Biochemist: This site on YjbR, a protein from Actinomycetes, mixes arginines and lysines with methionines and tyrosines. How does a minibinder cover the greasy parts without stranding charged groups away from water?

The target sequence is: MPNWDDVVELATRLPGVEISTSYRTPAAKVRGKTFLRLRTEAEGWLMLMCELEEKEAMLASGSPAFHTTAHYDGYGAILVDLAEIDEAELGELVEQAWRLKAPARLRKEIDG

The starting binder is: MSLAERIIAYYEEHAHEYSGDALRHFNDMREFHLNDALSADDDYEDEIDALNASPNGTEAMKRAALRRHRRRLRRTRRRFLRSIRQ

Co-folded model of the target and the binder:
Amino acid sequence: MPNWDDVVELATRLPGVEISTSYRTPAAKVRGKTFLRLRTEAEGWLMLMCELEEKEAMLASGSPAFHTTAHYDGYGAILVDLAEIDEAELGELVEQAWRLKAPARLRKEIDG
Amino acid sequence: MSLAERIIAYYEEHAHEYSGDALRHFNDMREFHLNDALSADDDYEDEIDALNASPNGTEAMKRAALRRHRRRLRRTRRRFLRSIRQ
Repeated sequence: MPNWDDVVELATRLPGVEISTSYRTPAAKVRGKTFLRLRTEAEGWLMLMCELEEKEAMLASGSPAFHTTAHYDGYGAILVDLAEIDEAELGELVEQAWRLKAPARLRKEIDG
Repeated sequence: MSLAERIIAYYEEHAHEYSGDALRHFNDMREFHLNDALSADDDYEDEIDALNASPNGTEAMKRAALRRHRRRLRRTRRRFLRSIRQ
């Protein structure tokens, strides 16, 4: 199962990604915008940015990997339990989160 | 001062008031509002760059882009101000 080091590897493959600390928790950013953040070491849950429609689909899927809280209501972010998700799906979600925050010129580096 | 700078300043000034789960919530909200403000700026810059590079880009199109950008910033500011009144 993936851990934070695996998340860092997946994120840093993408153009313009910087790993930083945001109020004592690690995060990945592109152009200053956070697209993922490890909320707590104890929970092991990863906050990922996502579109609201995709968030609702993931929560409705019944997968134990996907969670939310009341304060995320109306915001495009989901909580992912790293213990309940495989690395291939995590990689797809990490790239999708990055695409939401990366400007067009960085997205073109991957898309051609 | 830009909206992004105002958001950063607010969260930096008030972070010490929170700990544990409350601080995690506070930091999540910071990221959401800051991301929205920065995305508005990046999307506007991308649109203006595209118009400047295009032989068909007009001043009217640039003015429309600016109006949409300002409207988006007002919406983002409103969400931010509403969130911090709680």

Structural biologist: We can compare each mutant with the running best, initially that starting binder. All the structures and changes in binding here are computed, and none is measured.

Biochemist: What does N35T do, in the binder's second helix?

Structural biologist: Asn35 rests against the target's Lys33 and hydrogen-bonds to the backbone of its Thr34. The mutation is strongly disfavored by the calculation, which finds no reliable placement for the binder. Threonine is shorter and branched, so it probably cannot reach that backbone as the amide does.

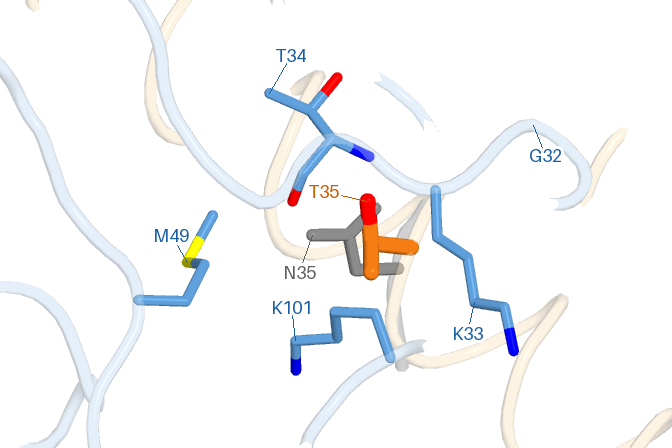
N35T overlaid on the earlier pose near target Lys33 and Thr34, with the old side chain gray, the new one orange and target residues blue. Only one of the repeated predictions is pictured each time, with dashes for its possible hydrogen bonds; the discussion ignores those that don't recur across predictions.

Biochemist: And E31Q, a turn earlier?

Structural biologist: Glu31 hydrogen-bonds to target Ser22 and Thr34. The modelled interaction gets much weaker, and the binding arrangement becomes uncertain. Glutamine keeps the shape without the charge, but that alone does not show that the position needs an acid.

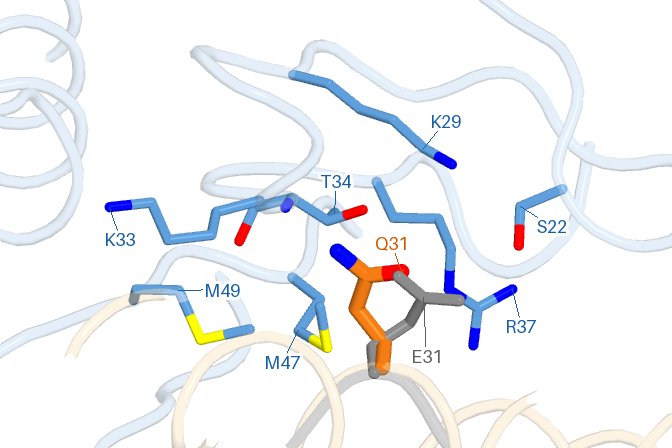
E31Q overlaid on the earlier pose, near target Ser22, Thr34 and Arg37.

Biochemist: What about E12F with H33Y?

Structural biologist: Glu12, in the first helix, only grazes target Tyr23, and His33, in the second, grazes target Tyr75. This mutant comes out behind in the prediction. The binder's Phe12 and Ile8 now meet Tyr23 in place of its Ala15 and Asn27, while Tyr33 still only brushes Tyr75. Packing seems merely to be traded, and neither mutation can be singled out.

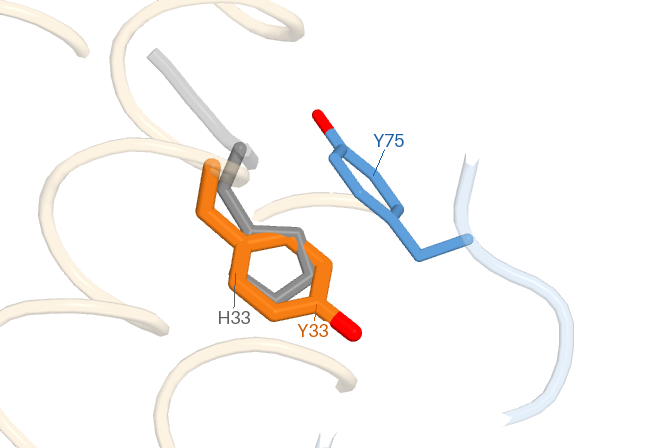
H33Y beside target Tyr75.

Biochemist: How does S83R fare, in the third helix?

Structural biologist: Ser83 has no lasting contact with the target. The calculation favors the mutation, and this becomes the running best. Arg83 lies against target Tyr75, and binder Asp42 picks up target Pro103, although some packing on target Tyr23 goes. Arginine's length and flat, charged tip plausibly suit a ring that serine cannot reach.

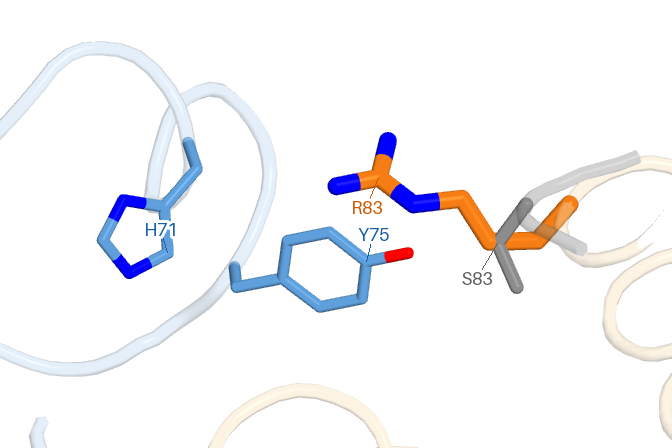
S83R with target His71 and Tyr75.

Biochemist: Suppose S19E, R24E, N27E and E31L are added together.

Structural biologist: Ser19, in a loop, and Asn27 have no steady partners at this point. Arg24 lies against target Arg39 and Thr40, and Glu31 bonds to target Thr34. The modelled interaction gets stronger, so all four mutations are carried forward.

Glu19 stays free. Glu24 forms a salt bridge with target Arg37 and bonds to the backbone of target Thr40 and Glu41, while Glu27 bonds to target Ser22. Leu31 settles against target Thr34 and Met47. Acids probably suit this arginine-rich patch, and leucine may offer nonpolar packing that glutamine lacks, but the credit belongs to the group.

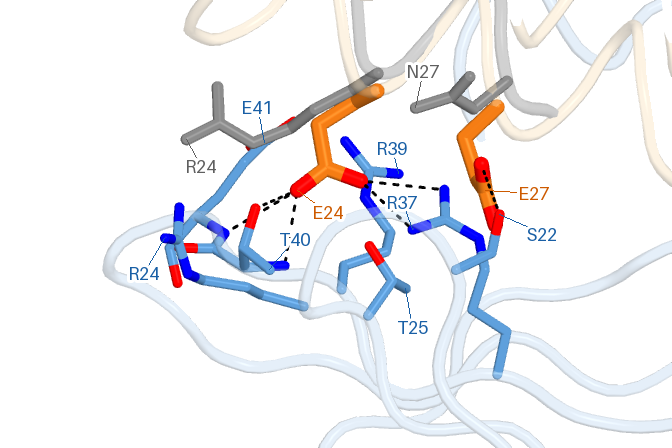
R24E and N27E among target Ser22, Arg37, Arg39, Thr40 and Glu41.

Biochemist: What happens with S39G?

Structural biologist: Ser39, in the second helix, now hydrogen-bonds to target Lys33. Glycine is disfavored by the calculation. It hardly reaches Lys33, and binder His33 loses its hold on target Tyr75. The missing hydroxyl could be responsible, as could glycine's tendency to loosen a helix.

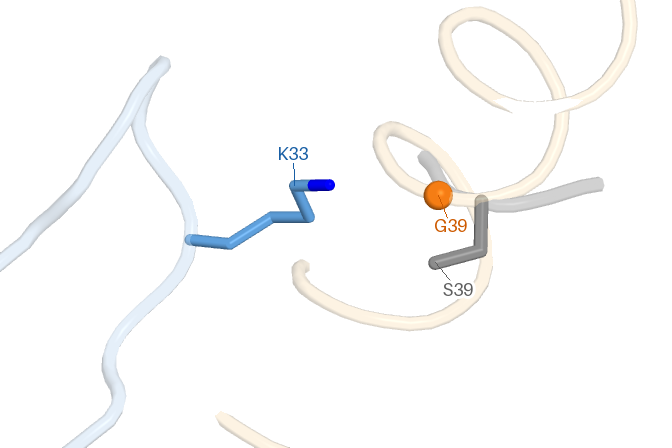
S39G next to target Lys33.

Biochemist: And the combination of D21Y, R30T, F32I and L38Y?

Structural biologist: Asp21 has no regular partner, Arg30 sits near the like charge of target Lys29, and Leu38 covers target Gly32 and Lys33. Phe32 nestles among the target's Met49, Tyr72, Tyr75 and Ala77. The prediction puts this mutant far behind.

Tyr21 reaches target His71, Thr30 is free and Tyr38 keeps leucine's partners, but Ile32 retains only Tyr75. Removing the ring from that hydrophobic pocket is the likeliest cause, though it is not tested alone.

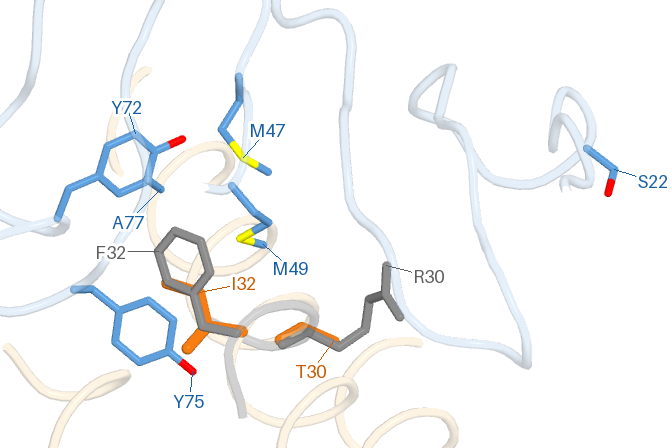
F32I and R30T with target Ser22, Met49, Tyr72, Tyr75 and Ala77.

Biochemist: What does H33F do by itself?

Structural biologist: In the running best, His33 both touches target Tyr75 and hydrogen-bonds to it. With phenylalanine, the modelled interaction weakens. The new ring finds no stable contact, and binder Met29 also leaves Tyr75. A small polar ring seems to fit better here, which would agree with the earlier mutant containing H33Y.

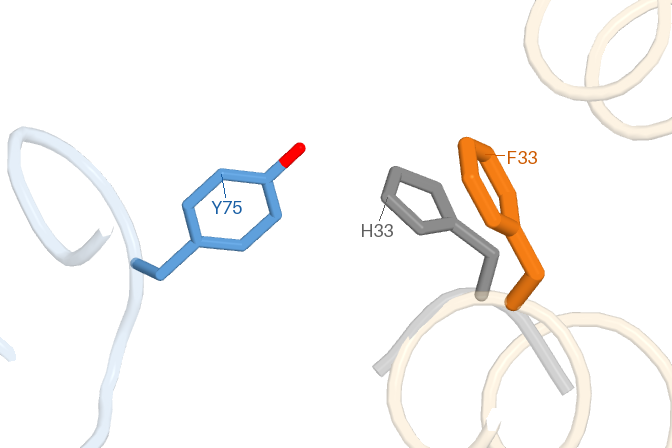
H33F beside target Tyr75.

Biochemist: Take E24K, E27V, R30K and N35K together.

Structural biologist: Glu24 pairs with target Arg37, Glu27 bonds to target Ser22, Arg30 is near target Lys29, and Asn35 holds the backbone of target Thr34. The calculation disfavors this set heavily and yields no trustworthy complex. I suspect the cost comes from removing acids beside a positive surface, from replacing Asn35 again, or from both.

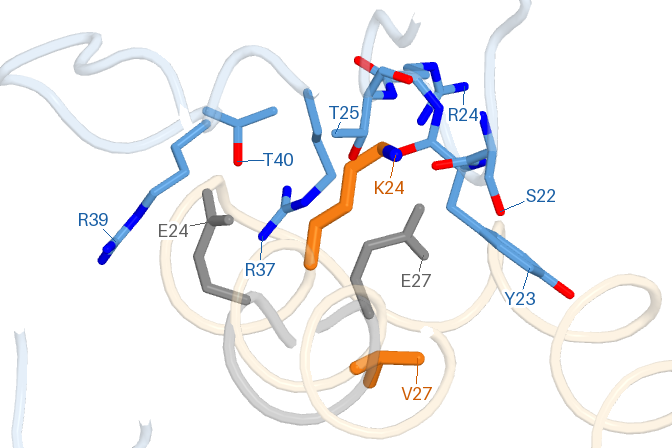
E24K and E27V overlaid on the earlier pose, near target Ser22, Arg37 and Arg39.

Biochemist: What about E24S, E27W, N35M and L38A?

Structural biologist: The two glutamates and the asparagine start with those same partners, and Leu38 lies over target Gly32 and Lys33. Predicted binding is much weaker, with the docking too uncertain to assign new contacts. Methionine cannot reproduce the amide's hydrogen bonding, but lost charge or the smaller side chain at binder position 38 could also matter.

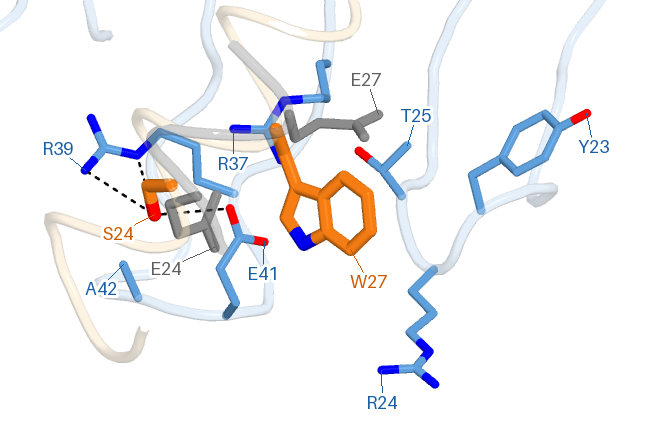
E24S and E27W near target Tyr23, Arg24, Arg37 and Arg39.

Biochemist: And L38N alone?

Structural biologist: That isolates the leucine covering target Gly32 and Lys33. The mutant comes out behind in the prediction. Asn38 only skims both residues, suggesting that a nonpolar side chain is better at covering a glycine and the hydrocarbon stem of a lysine.

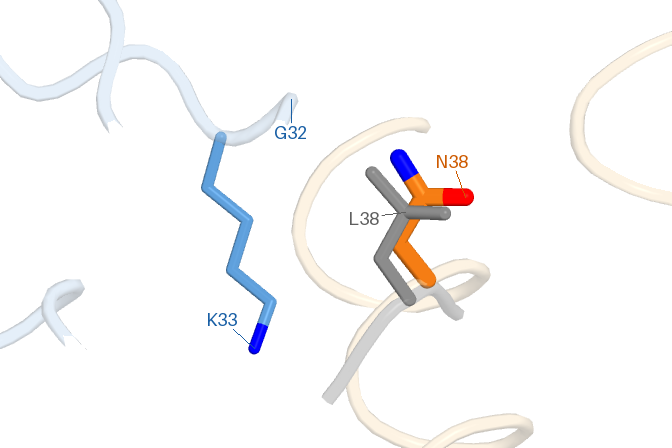
L38N with target Gly32 and Lys33.

Biochemist: How about R30H with H69Y?

Structural biologist: Arg30 still sits near the positive target Lys29, while His69, in the third helix, makes no consistent contact. The pair is favored by the calculation and joins the running best.

His30 lies against target Tyr23 and hydrogen-bonds to it, whereas Tyr69 stays off the interface. Binder Glu27 shifts from target Arg37 to target Tyr23 and Arg24, and binder Asp21 bonds to target His71, though binder Glu24 loses its bridge to Arg37. Exchanging charge repulsion for a ring contact is a plausible reason, but Tyr69 may contribute indirectly.

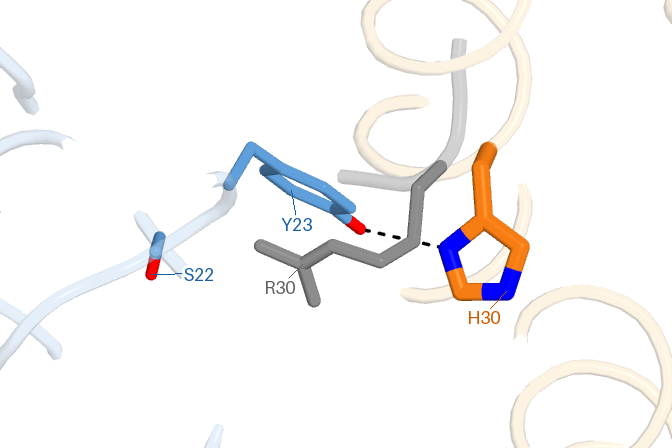
R30H with target Ser22 and Tyr23.

Biochemist: What does L31Y do in that setting?

Structural biologist: Leu31 touches target Tyr23, Thr34 and Met47, and its backbone bonds to Tyr23. The modelled interaction gets weaker. Tyr31 still touches Tyr23 and Thr34, but meets target Arg37 instead of Met47 and loses the backbone bond. Binder Glu27 also gives up its new partners, so the ring may be too bulky for this spot.

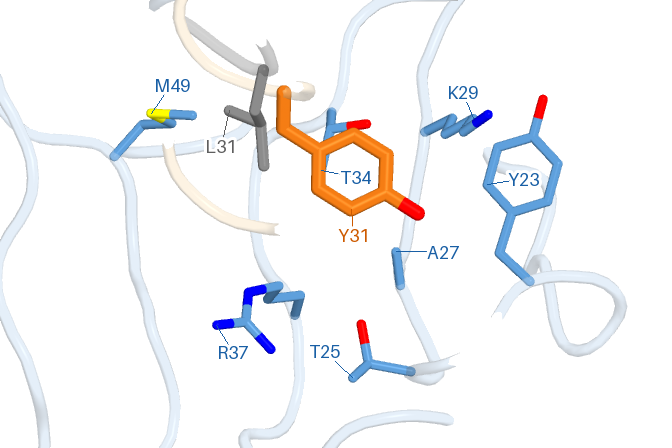
L31Y among target Tyr23, Thr34 and Arg37.

Biochemist: And Y11F with D46E?

Structural biologist: Tyr11, in the first helix, leans on target Tyr23. Asp46, far along the second, bonds to the backbone of target Ala104 and pairs with target Arg105. The prediction is essentially level, so the running best stays. Phe11 keeps the ring contact, while Glu46 simply rests against Ala104. Apparently neither the hydroxyl nor the aspartate's polar links are essential, unless opposing effects cancel.

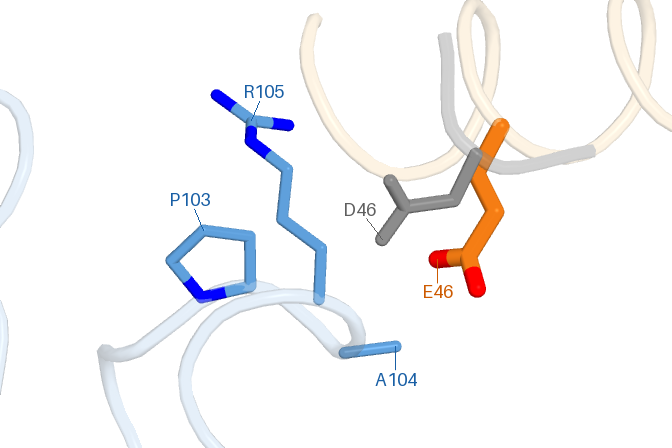
D46E near target Pro103, Ala104 and Arg105.

Biochemist: What happens with H30R and L31D?

Structural biologist: Both His30 and Leu31 engage target Tyr23, and the leucine also reaches target Thr34 and Met47. This mutant is disfavored by the calculation. Asp31 gains a salt bridge to target Arg37 but leaves Tyr23 and Met47. Arg30 touches Tyr23 without a hydrogen bond and brings its own positive charge near Arg37. The new ion pair probably cannot repay those combined costs.

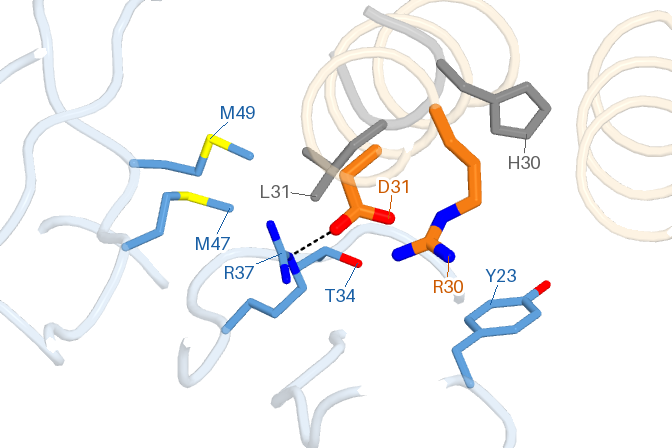
L31D and H30R with target Tyr23, Thr34, Arg37 and Met47.

Biochemist: How do H25Y and D46W fare?

Structural biologist: His25 sits against target His71, and Asp46 has its links to target Ala104 and Arg105. Modelled binding hardly changes, and neither mutation is kept. Tyr25 still meets His71, and Trp46 spreads over target Ala104, Arg105 and Lys108. The added packing may just offset lost polar contacts, including the bridge from binder Asp28 to target Arg39.

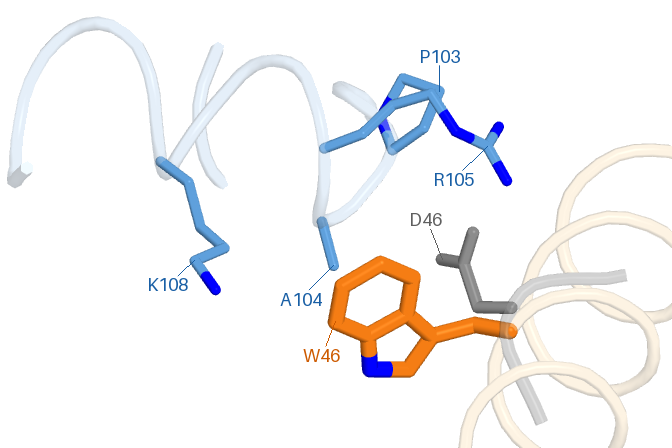
D46W beside target Ala104, Arg105 and Lys108.

Biochemist: And D28I with S39Y?

Structural biologist: Asp28 bridges target Arg37 and Arg39, bonds to target His71 and touches target Tyr72. Ser39 by now only brushes target Lys33. The mutant falls far behind in the prediction, with no dependable binding geometry. Stripping the acid from two arginines is the obvious suspect, although a bulky Tyr39 could also interfere.

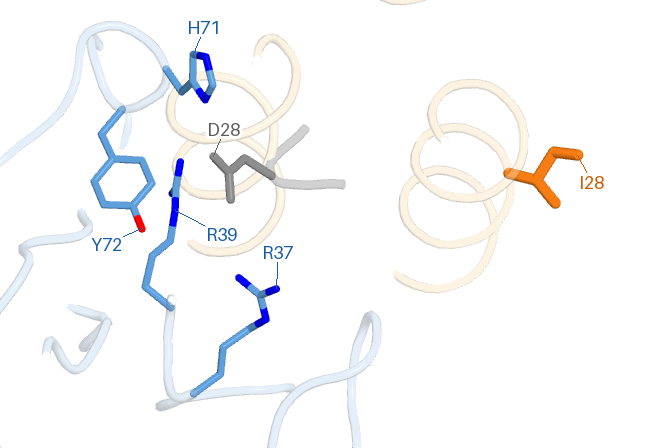
D28I overlaid on the earlier pose, among target Arg37, Arg39, His71 and Tyr72.

Biochemist: Which design is best overall?

Structural biologist: The one carrying S19E, R24E, N27E, R30H, E31L, H69Y and S83R. It comes out far ahead of the start in the prediction, with a confidently modelled interface.

Its sequence is: MSLAERIIAYYEEHAHEYEGDALEHFEDMHLFHLNDALSADDDYEDEIDALNASPNGTEAMKRAALRRYRRRLRRTRRRFLRRIRQ

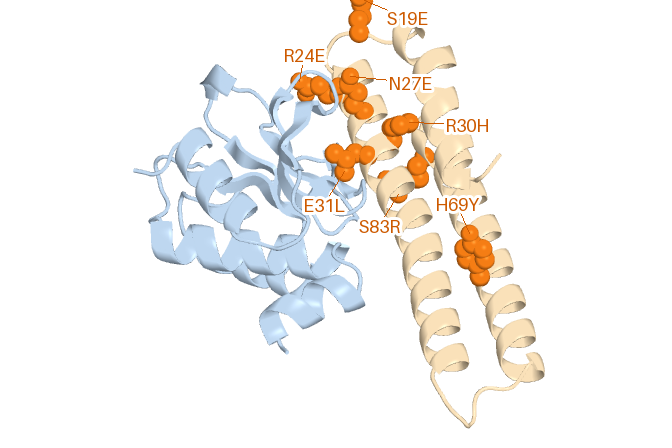
The whole final complex, with the target pale blue, the binder pale orange and side chains that differ from the start as orange spheres.

Biochemist: So what does this target want from a binder?

Structural biologist: The predictions favor a second helix that offers acids to the target's basic residues and nonpolar side chains to its methionines. Binder Glu24, Glu27 and Asp28 face target Arg24, Arg37 and Arg39, while binder Asp42, never varied, pairs with target Arg31 and Lys33. For packing, the binder does best with leucine at 31 and 38 and phenylalanine at 32. Histidine at 30 appears to suit target Tyr23. Several of these preferences rest on grouped mutations.

Single mutations support the two leucines, along with the binder's Asn35 for bonding to the target backbone, serine over glycine at 39, and His33 and Arg83 against target Tyr75. Binder positions 11, 25 and 46 look more tolerant.

The calculations argue against replacing Asn35, removing the acids that face the arginines, shrinking Phe32, or exchanging the leucines for polar or bulkier residues. An extra salt bridge or a larger ring need not improve predicted binding when it displaces contacts that already fit.